User: Which surface of this Thiomicrospira DNA-binding protein does the antibody Fv cover?

Target: MAKPPICKIDQALGKRIQLRRKELGCSAEKLSESIGVSQQQFSRYERGNSKLTASQLINIAHATDTPIGWFSLDIPPDKPFSLIAENNNQYQSFASRELFSRIEQVWPSLSIDQQRAVISVIDAFKLK

Starting antibody: VH: EVQLVQSGAEVKKPGESLKISCKGSGYTLDDFSIHWVRQAPGQRLEWMGSISDLFDTPAYNQKFKDRFVFSLDTSVSTAYLQISSLKAEDTAVYYCARIPAPRSFYWGQGTTVTVSS VL: DIQMTQSPSSVSASVGDRVTITCSASQGISSFLNWYQQKPGKAPKLLIYHVSKLASGVPSRFSGSGSGTDFTLTISSLQPEDFATYYCQYLGYYAWTFGGGTKLEIK

Backbone model:
């Protein structure tokens, strides 16, 4: 399966990762080691020049003590902001966001082994 | 040290237009989105929307989609809020803001806009 | 479409008092809830981020708690500089939502 092309979403994720790392005073070298990638590859993630897998994003969230949803806060929704929910795609989008919020709420209470198991399932889906 | 410095207070008449600037220093605006927030006298803070150079299209709170236009000039690290066809209810303080990381928040000093006949 | 309801809208208190301010969401929200202090003519100042974490340089008399729909800011012993208006803010995906504010006045 071919990987999806680099897009603006990858750049937005990478920027928030870089900003959080800098806020923590953590070097790119130190953070890359903690998630098992080279510093060069990590720098590509921060610039949005390489796609993160879900497991890599989850590992970064864990390593920076940051709820995973934080890194996607600047990404606009597929539809314009609305104060009133609409049918069809917006309903489906609300359900996806709610499921993700549930993951964020329970994530800190999961053991590292449980977190890794979740990552493994997500990565299996992405490799297809 | 990141700073957001806004243009000065404006006194306008109904039907006129204005453009508020928000100049950033310590970073470039192409690194992160800028949010606009309004506060009418005695009222709550109200999110208006945001703009980022990554996505090219500003995002607006539906309440502000008509007369309010966000723009960026990354060459001078400046975001703009343009308000056309001013109404008395547009009297407010307008803030630009960004929150790039959980402990990192930056707000401009605010631009007071008064619209009176 | 999430609404944040803040109470009380105002409170009168004396230096040394304990004050509790609440913020209720119309539905369950994530932990991206901040508390701000705003003085007249000034931009908001961050006090608490992610429900309960103290911002840099903020005195330990400020604390936050809560989850789901109900969140609380507590000031354990008021100081003269604490008389201000306090706001909660939810950072959702893409959109910010502010509470209505609580004005804390000196008695």
């Amino acid at each position: 399966m071919a990987k999806p092309p680099i897009c603006k979403i990858d750049q937005a994720l990478g920027k928030r990762i870089q900003l959080r790392r800098k806020e923590l005073g953590c070097s790119a070298e130190k953070l890359s080691e903690s998630i098992g990638v080279s510093q060069q590859q990590f720098s590509r993630y921060e610039r949005g020049n390489s796609k993160l897998t879900a497991s890599q994003l989850i590992n970064i969230a864990h390593a920076t003590d940051t709820p995973i949803g934080w890194f996607s806060l600047d990404i606009p929704p597929d539809k314009p902001f609305s104060l009133i929910a609409e049918n069809n795609n917006q309903y489906q989008s609300f359900a996806s966001r709610e499921l993700f919020s549930r993951i964020e709420q329970v994530w800190p209470s999961l053991s590292i082994d449980q977190q890794r198991a979740v990552i493994s399932v997500i990565d299996a889906f992405k490799l297809k | 040290e990141v700073q957001l410095v806004q243009s000065g207070a404006e006194v306008k008449k109904p039907g006129e237009s204005l453009k508020i600037s928000c100049k950033g220093s310590g970073y470039t605006l192409d690194d992160f989105s800028i949010h606009w927030v309004r506060q009418a006298p005695g009222q709550r803070l109200e999110w208006m929307g945001s703009i980022s150079d990554l996505f090219d299209t500003p995002a607006y709170n539906q309440k502000f989609k008509d007369r309010f236009v966000f723009s960026l000039d990354t060459s001078v690290s400046t975001a703009y809020l343009q308000i056309s066809s001013l109404k008395a209810e547009d009297t407010a303080v307008y803030y630009c803001a960004r929150i790039p990381a959980p402990r990192s928040f930056y707000w401009g000093q605010g631009t007071t806009v008064t619209v009176s006949s | 479409d999430i609404q944040m309801t803040q109470s009380p809208s105002s409170v009168s208190a004396s230096v040394g008092d304990r004050v509790t301010i609440t913020c209720s969401a119309s539905q369950g929200i994530s932990s991206f809830l901040n508390w701000y202090q705003q003085k007249p003519g000034k931009a908001p100042k961050l006090l608490i981020y992610h429900v309960s974490k103290l911002a840099s340089g903020v005195p330990s008399r400020f604390s936050g708690s809560g989850s789901g729909t109900d969140f609380t800011l507590t000031i354990s012993s008021l100081q003269p500089e604490d008389f201000a208006t306090y706001y909660c803010q939810y950072l959702g995906y893409y959109a910010w939502t502010f509470g209505g504010g609580t004005k804390l006045e000196i008695k």

Expert: Mainly a charged helical face, Lys8 to Glu23, and the stretch from Asp65 to Pro77 around Trp70. All structures and binding effects here are computed, not measured. Numbering is sequential along each chain, and each variant is compared with the template, the best design so far.

User: What does heavy-chain Arg103Leu do?

Expert: Predicted binding is much weaker. The CDR-H3 arginine forms a salt bridge and hydrogen bonds with target Glu23. Leucine cannot pair with that charge, a likely cause, though the variant has no reliable pose to inspect.

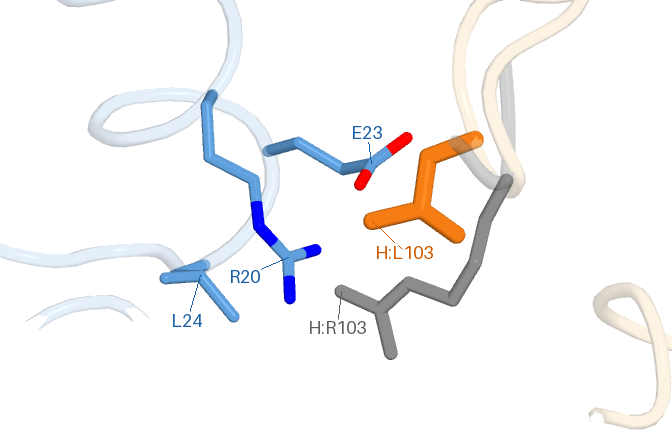
Heavy-chain Arg103Leu overlaid on the earlier pose, with the old side chain gray, the new orange, and target Arg20, Glu23 and Leu24 blue. In every panel, a dashed line is a polar contact in that particular model; the text counts only contacts that most of the models share.

User: And heavy-chain Arg103Glu + light-chain Phe32Gly?

Expert: The modelled interaction gets weaker. Glutamate pairs with target Arg20 but faces the like charge of Glu23. Glycine gives up nearly all of phenylalanine's packing against target Pro67, Gly69, Trp70 and Leu73. Either could be responsible.

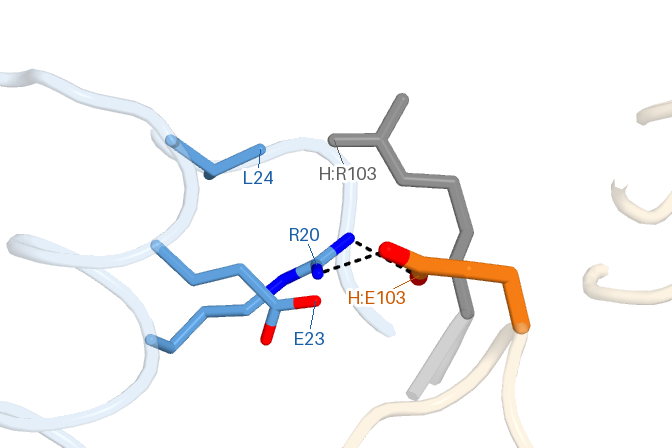
Heavy-chain Arg103Glu beside target Arg20, Glu23 and Leu24.

User: What about heavy-chain Phe32Tyr + His35Ile?

Expert: Predicted binding is weaker. Phenylalanine lies against target Arg16, Leu19 and Asp74, while the more polar tyrosine keeps only Leu19. Position 35 makes no lasting contact either way. The antibody shifts, and heavy-chain Arg103 loses hydrogen bonds to target Glu23.

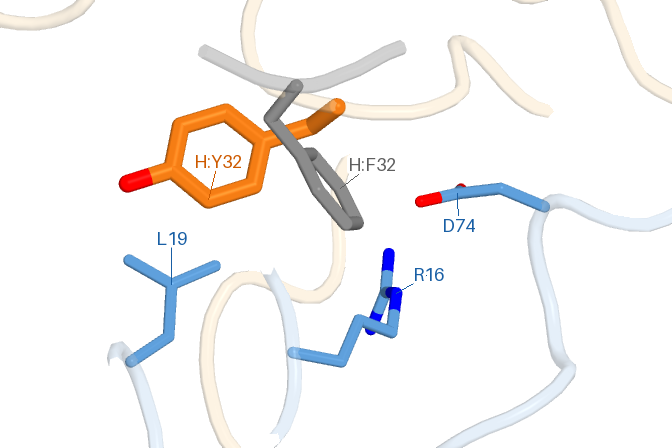
Heavy-chain Phe32Tyr beside target Arg16, Leu19 and Asp74.

User: Heavy-chain Leu54Asp + light-chain Tyr93Glu?

Expert: The modelled interaction gets far weaker, with no dependable pose. In the template, leucine rests on target Gln11 and Ala12, and tyrosine on Gly69, Leu73 and Phe100. Burying acids against these largely nonpolar surfaces is probably costly.

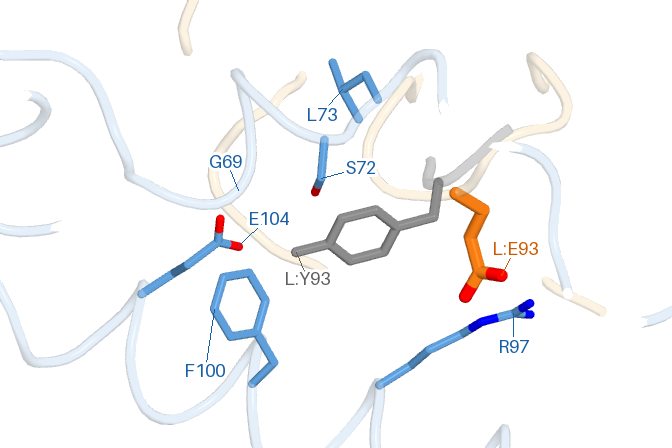
Light-chain Tyr93Glu overlaid on the earlier pose near target Gly69, Leu73 and Phe100.

User: How does heavy-chain Phe55Tyr + Ile99Val fare?

Expert: This pair weakens predicted binding. Tyrosine keeps target Ile75 and Pro76 but leaves Lys8 and Ala12. Valine still meets target Trp70, but the backbone hydrogen bond to Arg16 disappears. Both positions thus lose contact with the helix, which may explain the decline.

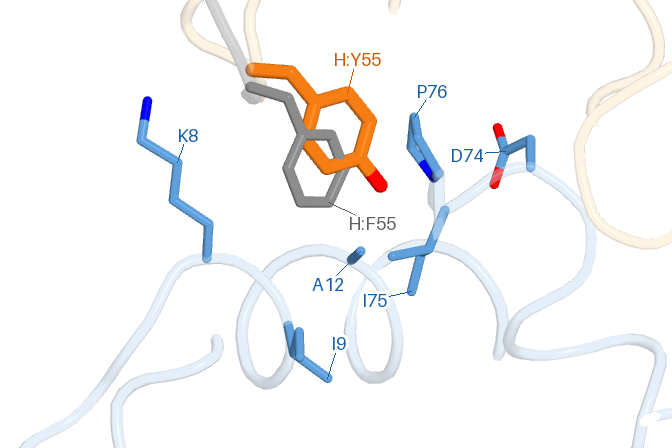
Heavy-chain Phe55Tyr among target Lys8, Ala12, Ile75 and Pro76.

User: And heavy-chain Ser104Gly?

Expert: Predicted binding is far weaker, and the antibody cannot be placed with confidence. Serine hydrogen-bonds to target Glu23 through both backbone and side chain. Glycine removes the hydroxyl and may also make CDR-H3 too flexible.

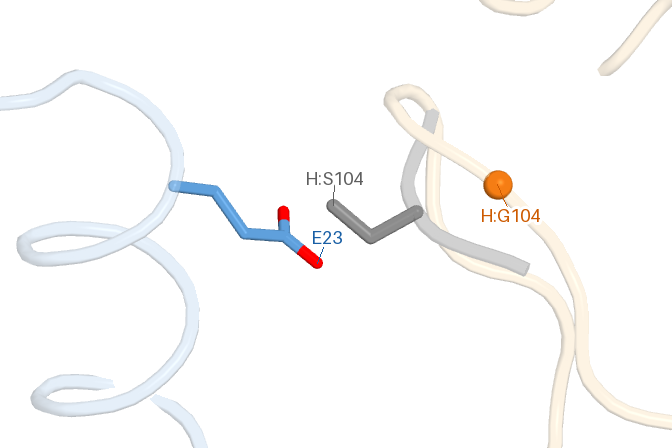
Heavy-chain Ser104Gly with target Glu23.

User: What happens with light-chain Phe32Leu?

Expert: The modelled interaction gets stronger, and this becomes the template. Leucine keeps target Pro67, Gly69 and Trp70 while releasing Leu73. Heavy-chain Leu54 gains packing against target Lys8, and light-chain Lys53 a hydrogen bond to target Asp65. A smaller hydrophobic side chain may let the antibody settle better.

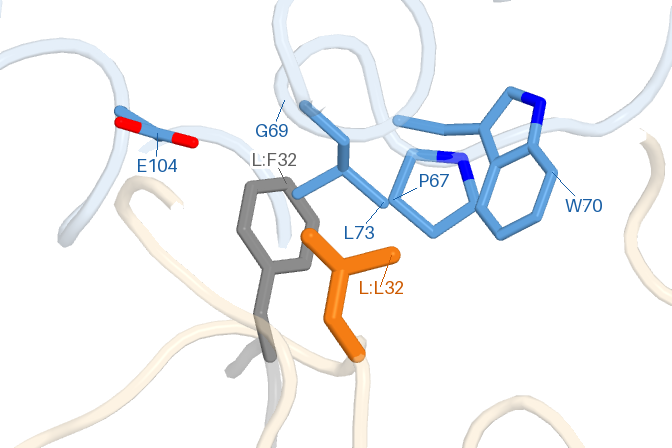
Light-chain Phe32Leu beside target Pro67, Gly69, Trp70 and Leu73.

User: Heavy-chain Pro58Thr + light-chain Tyr93Asp?

Expert: Predicted binding is stronger, so both substitutions carry forward. Neither old residue holds a steady contact in the current template; threonine only grazes target Leu83 and Ile84, and aspartate has no stable partner. As the pose moves, heavy-chain Phe55 gains target Ile9 and Asp74, while some polar bonds elsewhere vanish. The substituted residues' own contacts do not explain the gain.

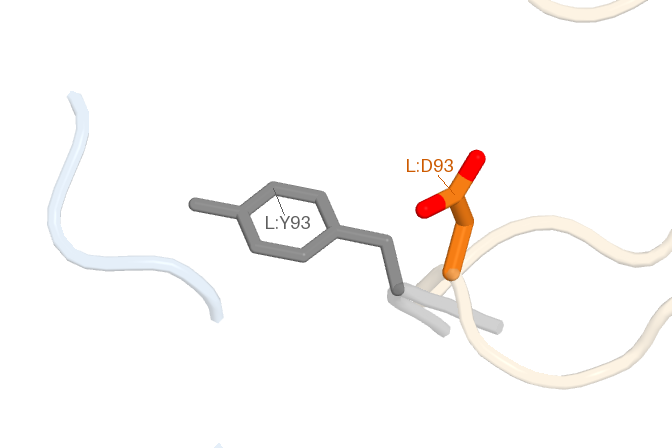
Light-chain Tyr93Asp, with the old binder overlaid on the new pose and no target residue close enough to draw.

User: What about light-chain Val51Ile?

Expert: Predicted binding is about the same, so the template stays. Neither side chain steadily engages the target, although the pose shifts.

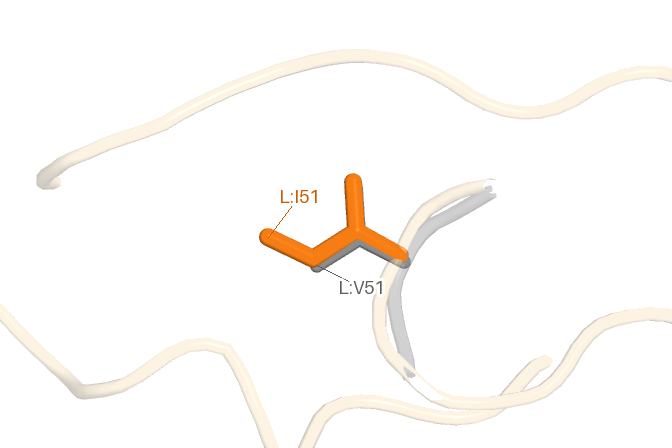
Light-chain Val51Ile, with the old binder overlaid on the new pose and no target residue nearby.

User: And heavy-chain Phe55Met + light-chain Leu32Ile?

Expert: The modelled interaction hardly changes, and neither is kept. Methionine retains target Lys8, Asp74 and Ile75 but drops Ile9, Ala12 and Pro76. Isoleucine covers the same patch as leucine. New contacts elsewhere, including a hydrogen bond from heavy-chain Ser33 to target Asp74, may compensate.

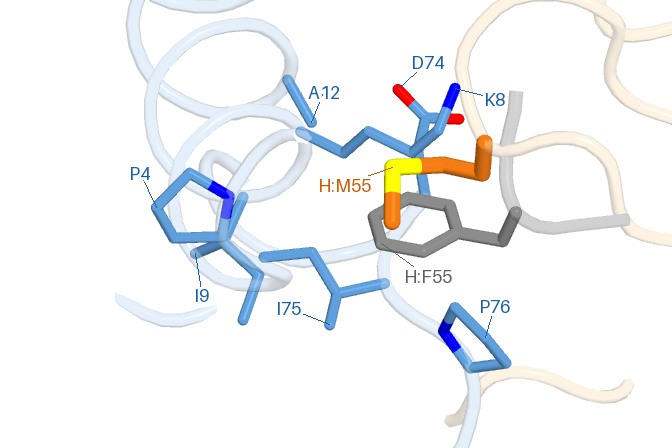
Heavy-chain Phe55Met among target Lys8, Ile9, Ala12, Asp74, Ile75 and Pro76.

User: What does heavy-chain Phe32Leu + Ser33Pro do?

Expert: It strengthens predicted binding and becomes the template. Leucine keeps target Leu19 while giving up Lys15 and Arg16, and proline sits against Asp74, which serine only brushed. Heavy-chain Pro100 gains a backbone hydrogen bond to target Arg16. The new proline may stiffen CDR-H1 usefully, but neither substitution can be credited alone.

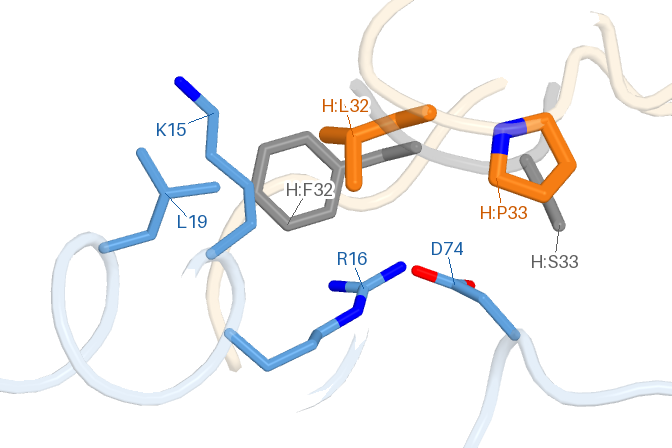
Heavy-chain Phe32Leu + Ser33Pro beside target Lys15, Arg16, Leu19 and Asp74.

User: Heavy-chain Ile99Thr?

Expert: Predicted binding is essentially unchanged, and isoleucine stays. Threonine, also beta-branched, preserves both the packing against target Trp70 and the backbone hydrogen bond to Arg16.

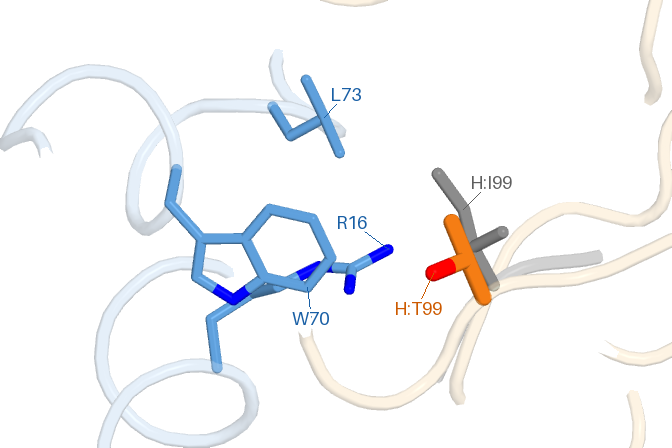
Heavy-chain Ile99Thr beside target Arg16, Trp70 and Leu73.

User: How about heavy-chain Thr58Met + light-chain Ser31Ile?

Expert: The modelled interaction stays about level, leaving the template in place. Threonine skims target Gln90 and Tyr91, whereas methionine lies against Phe94 and Arg97. Isoleucine firms up serine's glancing contact with target Pro67. This extra peripheral packing brings no evident benefit.

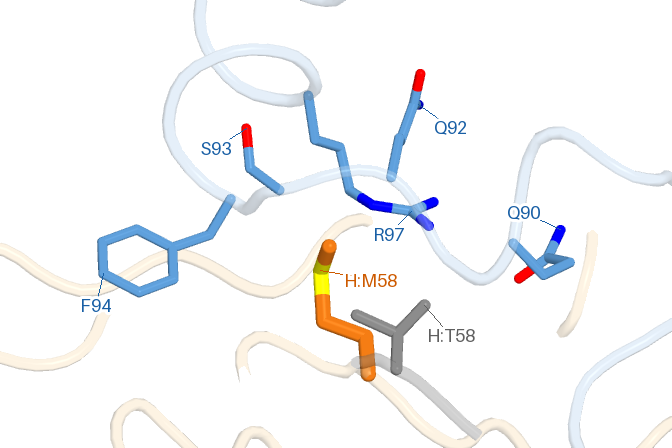
Heavy-chain Thr58Met near target Gln90, Phe94 and Arg97.

User: And heavy-chain Ala101Thr + light-chain Ser31Tyr?

Expert: There is little change in predicted binding, so neither is adopted. Threonine keeps alanine's contact with target Glu23, hydrogen-bonds to it and reaches Leu19. However, heavy-chain Ser104 loses a hydrogen bond to the same glutamate, suggesting an even trade. Tyrosine, like serine, scarcely reaches target Pro67.

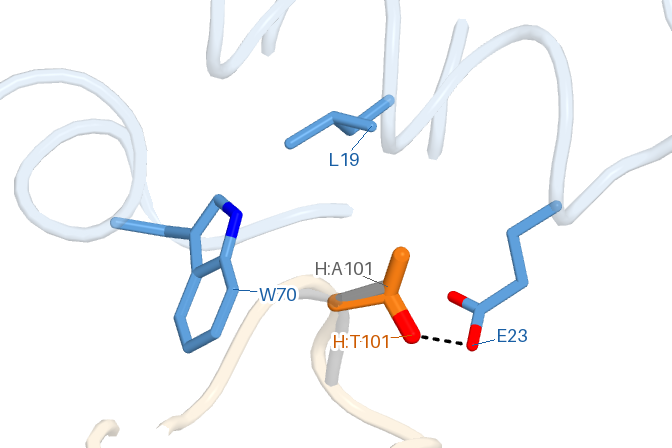
Heavy-chain Ala101Thr near target Leu19, Glu23 and Trp70, with the old binder overlaid on the new pose.

User: Heavy-chain Thr58Leu + light-chain Leu91Ser?

Expert: The modelled interaction gets weaker. The new leucine replaces threonine's faint contacts with packing against target Gln92, Phe94 and Arg97 and a backbone hydrogen bond. Serine loses the old leucine's slight touch on target Trp70. Heavy-chain Ile99 also leaves that tryptophan, and heavy-chain Pro100 loses its bond to target Arg16. Central losses seem to outweigh gains at the rim.

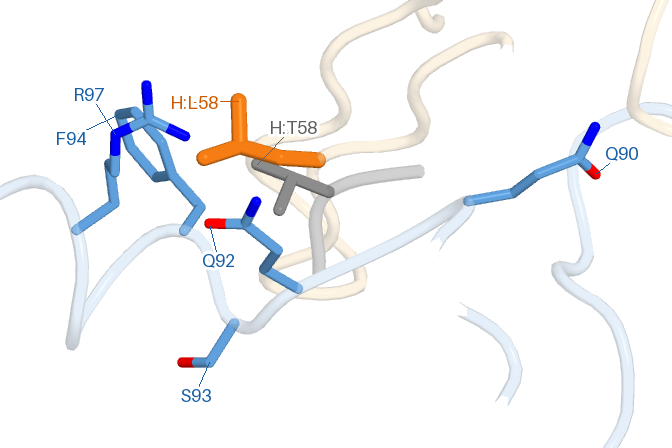
Heavy-chain Thr58Leu near target Gln92, Phe94 and Arg97.

User: What about heavy-chain Leu32Tyr + Arg103Asn?

Expert: Predicted binding is much weaker. Tyrosine meets target Leu19 as leucine does. Asparagine still hydrogen-bonds to target Glu23 but cannot form the salt bridge, and neighboring CDR-H3 residues lose contacts with target Arg16, Glu23 and Trp70. The missing charge plausibly matters, though tyrosine may contribute.

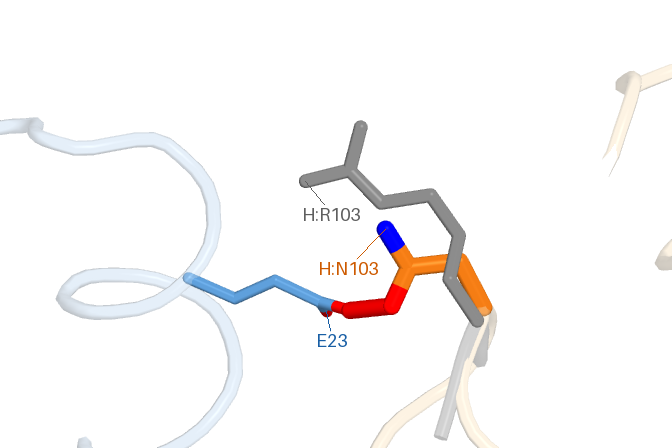
Heavy-chain Arg103Asn beside target Glu23, with the old binder overlaid on the new pose.

User: Which design comes out best?

Expert: The one carrying heavy-chain Phe32Leu + Ser33Pro + Pro58Thr and light-chain Phe32Leu + Tyr93Asp. Its predicted binding is far stronger than the starting antibody's, and its interface is modelled with confidence.

Final antibody: VH: EVQLVQSGAEVKKPGESLKISCKGSGYTLDDLPIHWVRQAPGQRLEWMGSISDLFDTTAYNQKFKDRFVFSLDTSVSTAYLQISSLKAEDTAVYYCARIPAPRSFYWGQGTTVTVSS VL: DIQMTQSPSSVSASVGDRVTITCSASQGISSLLNWYQQKPGKAPKLLIYHVSKLASGVPSRFSGSGSGTDFTLTISSLQPEDFATYYCQYLGDYAWTFGGGTKLEIK

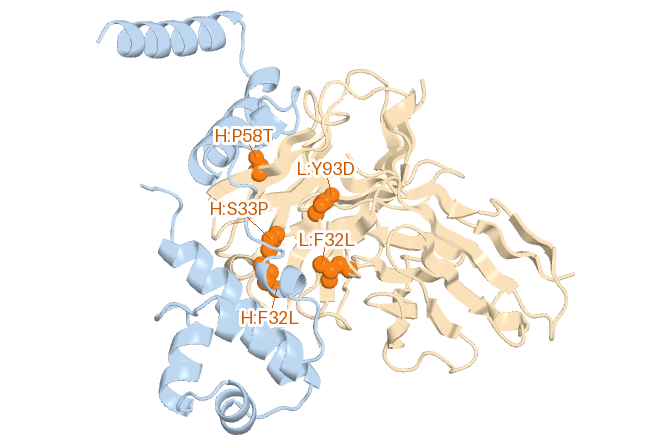
The final complex, with the target pale blue, the binder pale orange and the substituted side chains as orange spheres.

User: So what does this target want from a binder?

Expert: The predictions favor a positive charge and hydrogen-bond donors at target Glu23, supplied by heavy-chain Arg103 and Ser104. Further salt bridges join heavy-chain Asp31 to target Lys15 and light-chain Lys53 to target Asp65, while the CDR-H3 backbone holds target Arg16.

They also favor nonpolar cover. Light-chain Leu32 and heavy-chain Ile99 and Pro102 surround target Trp70, with threonine tolerated at 99. Heavy-chain Leu54 and Phe55 cover the area around target Ala12, and the compact heavy-chain pair Leu32 and Pro33 suits target Leu19 and Asp74.

The predictions argue against removing the charge at heavy-chain 103 or placing glycine at 104. Less certainly, because these substitutions come in pairs, they disfavor tyrosine at heavy-chain 32 or 55, aspartate at heavy-chain 54, and very small residues at light-chain 32 or 91. Added packing at the rim appears to be no substitute for the contacts with target Arg16, Glu23 and Trp70.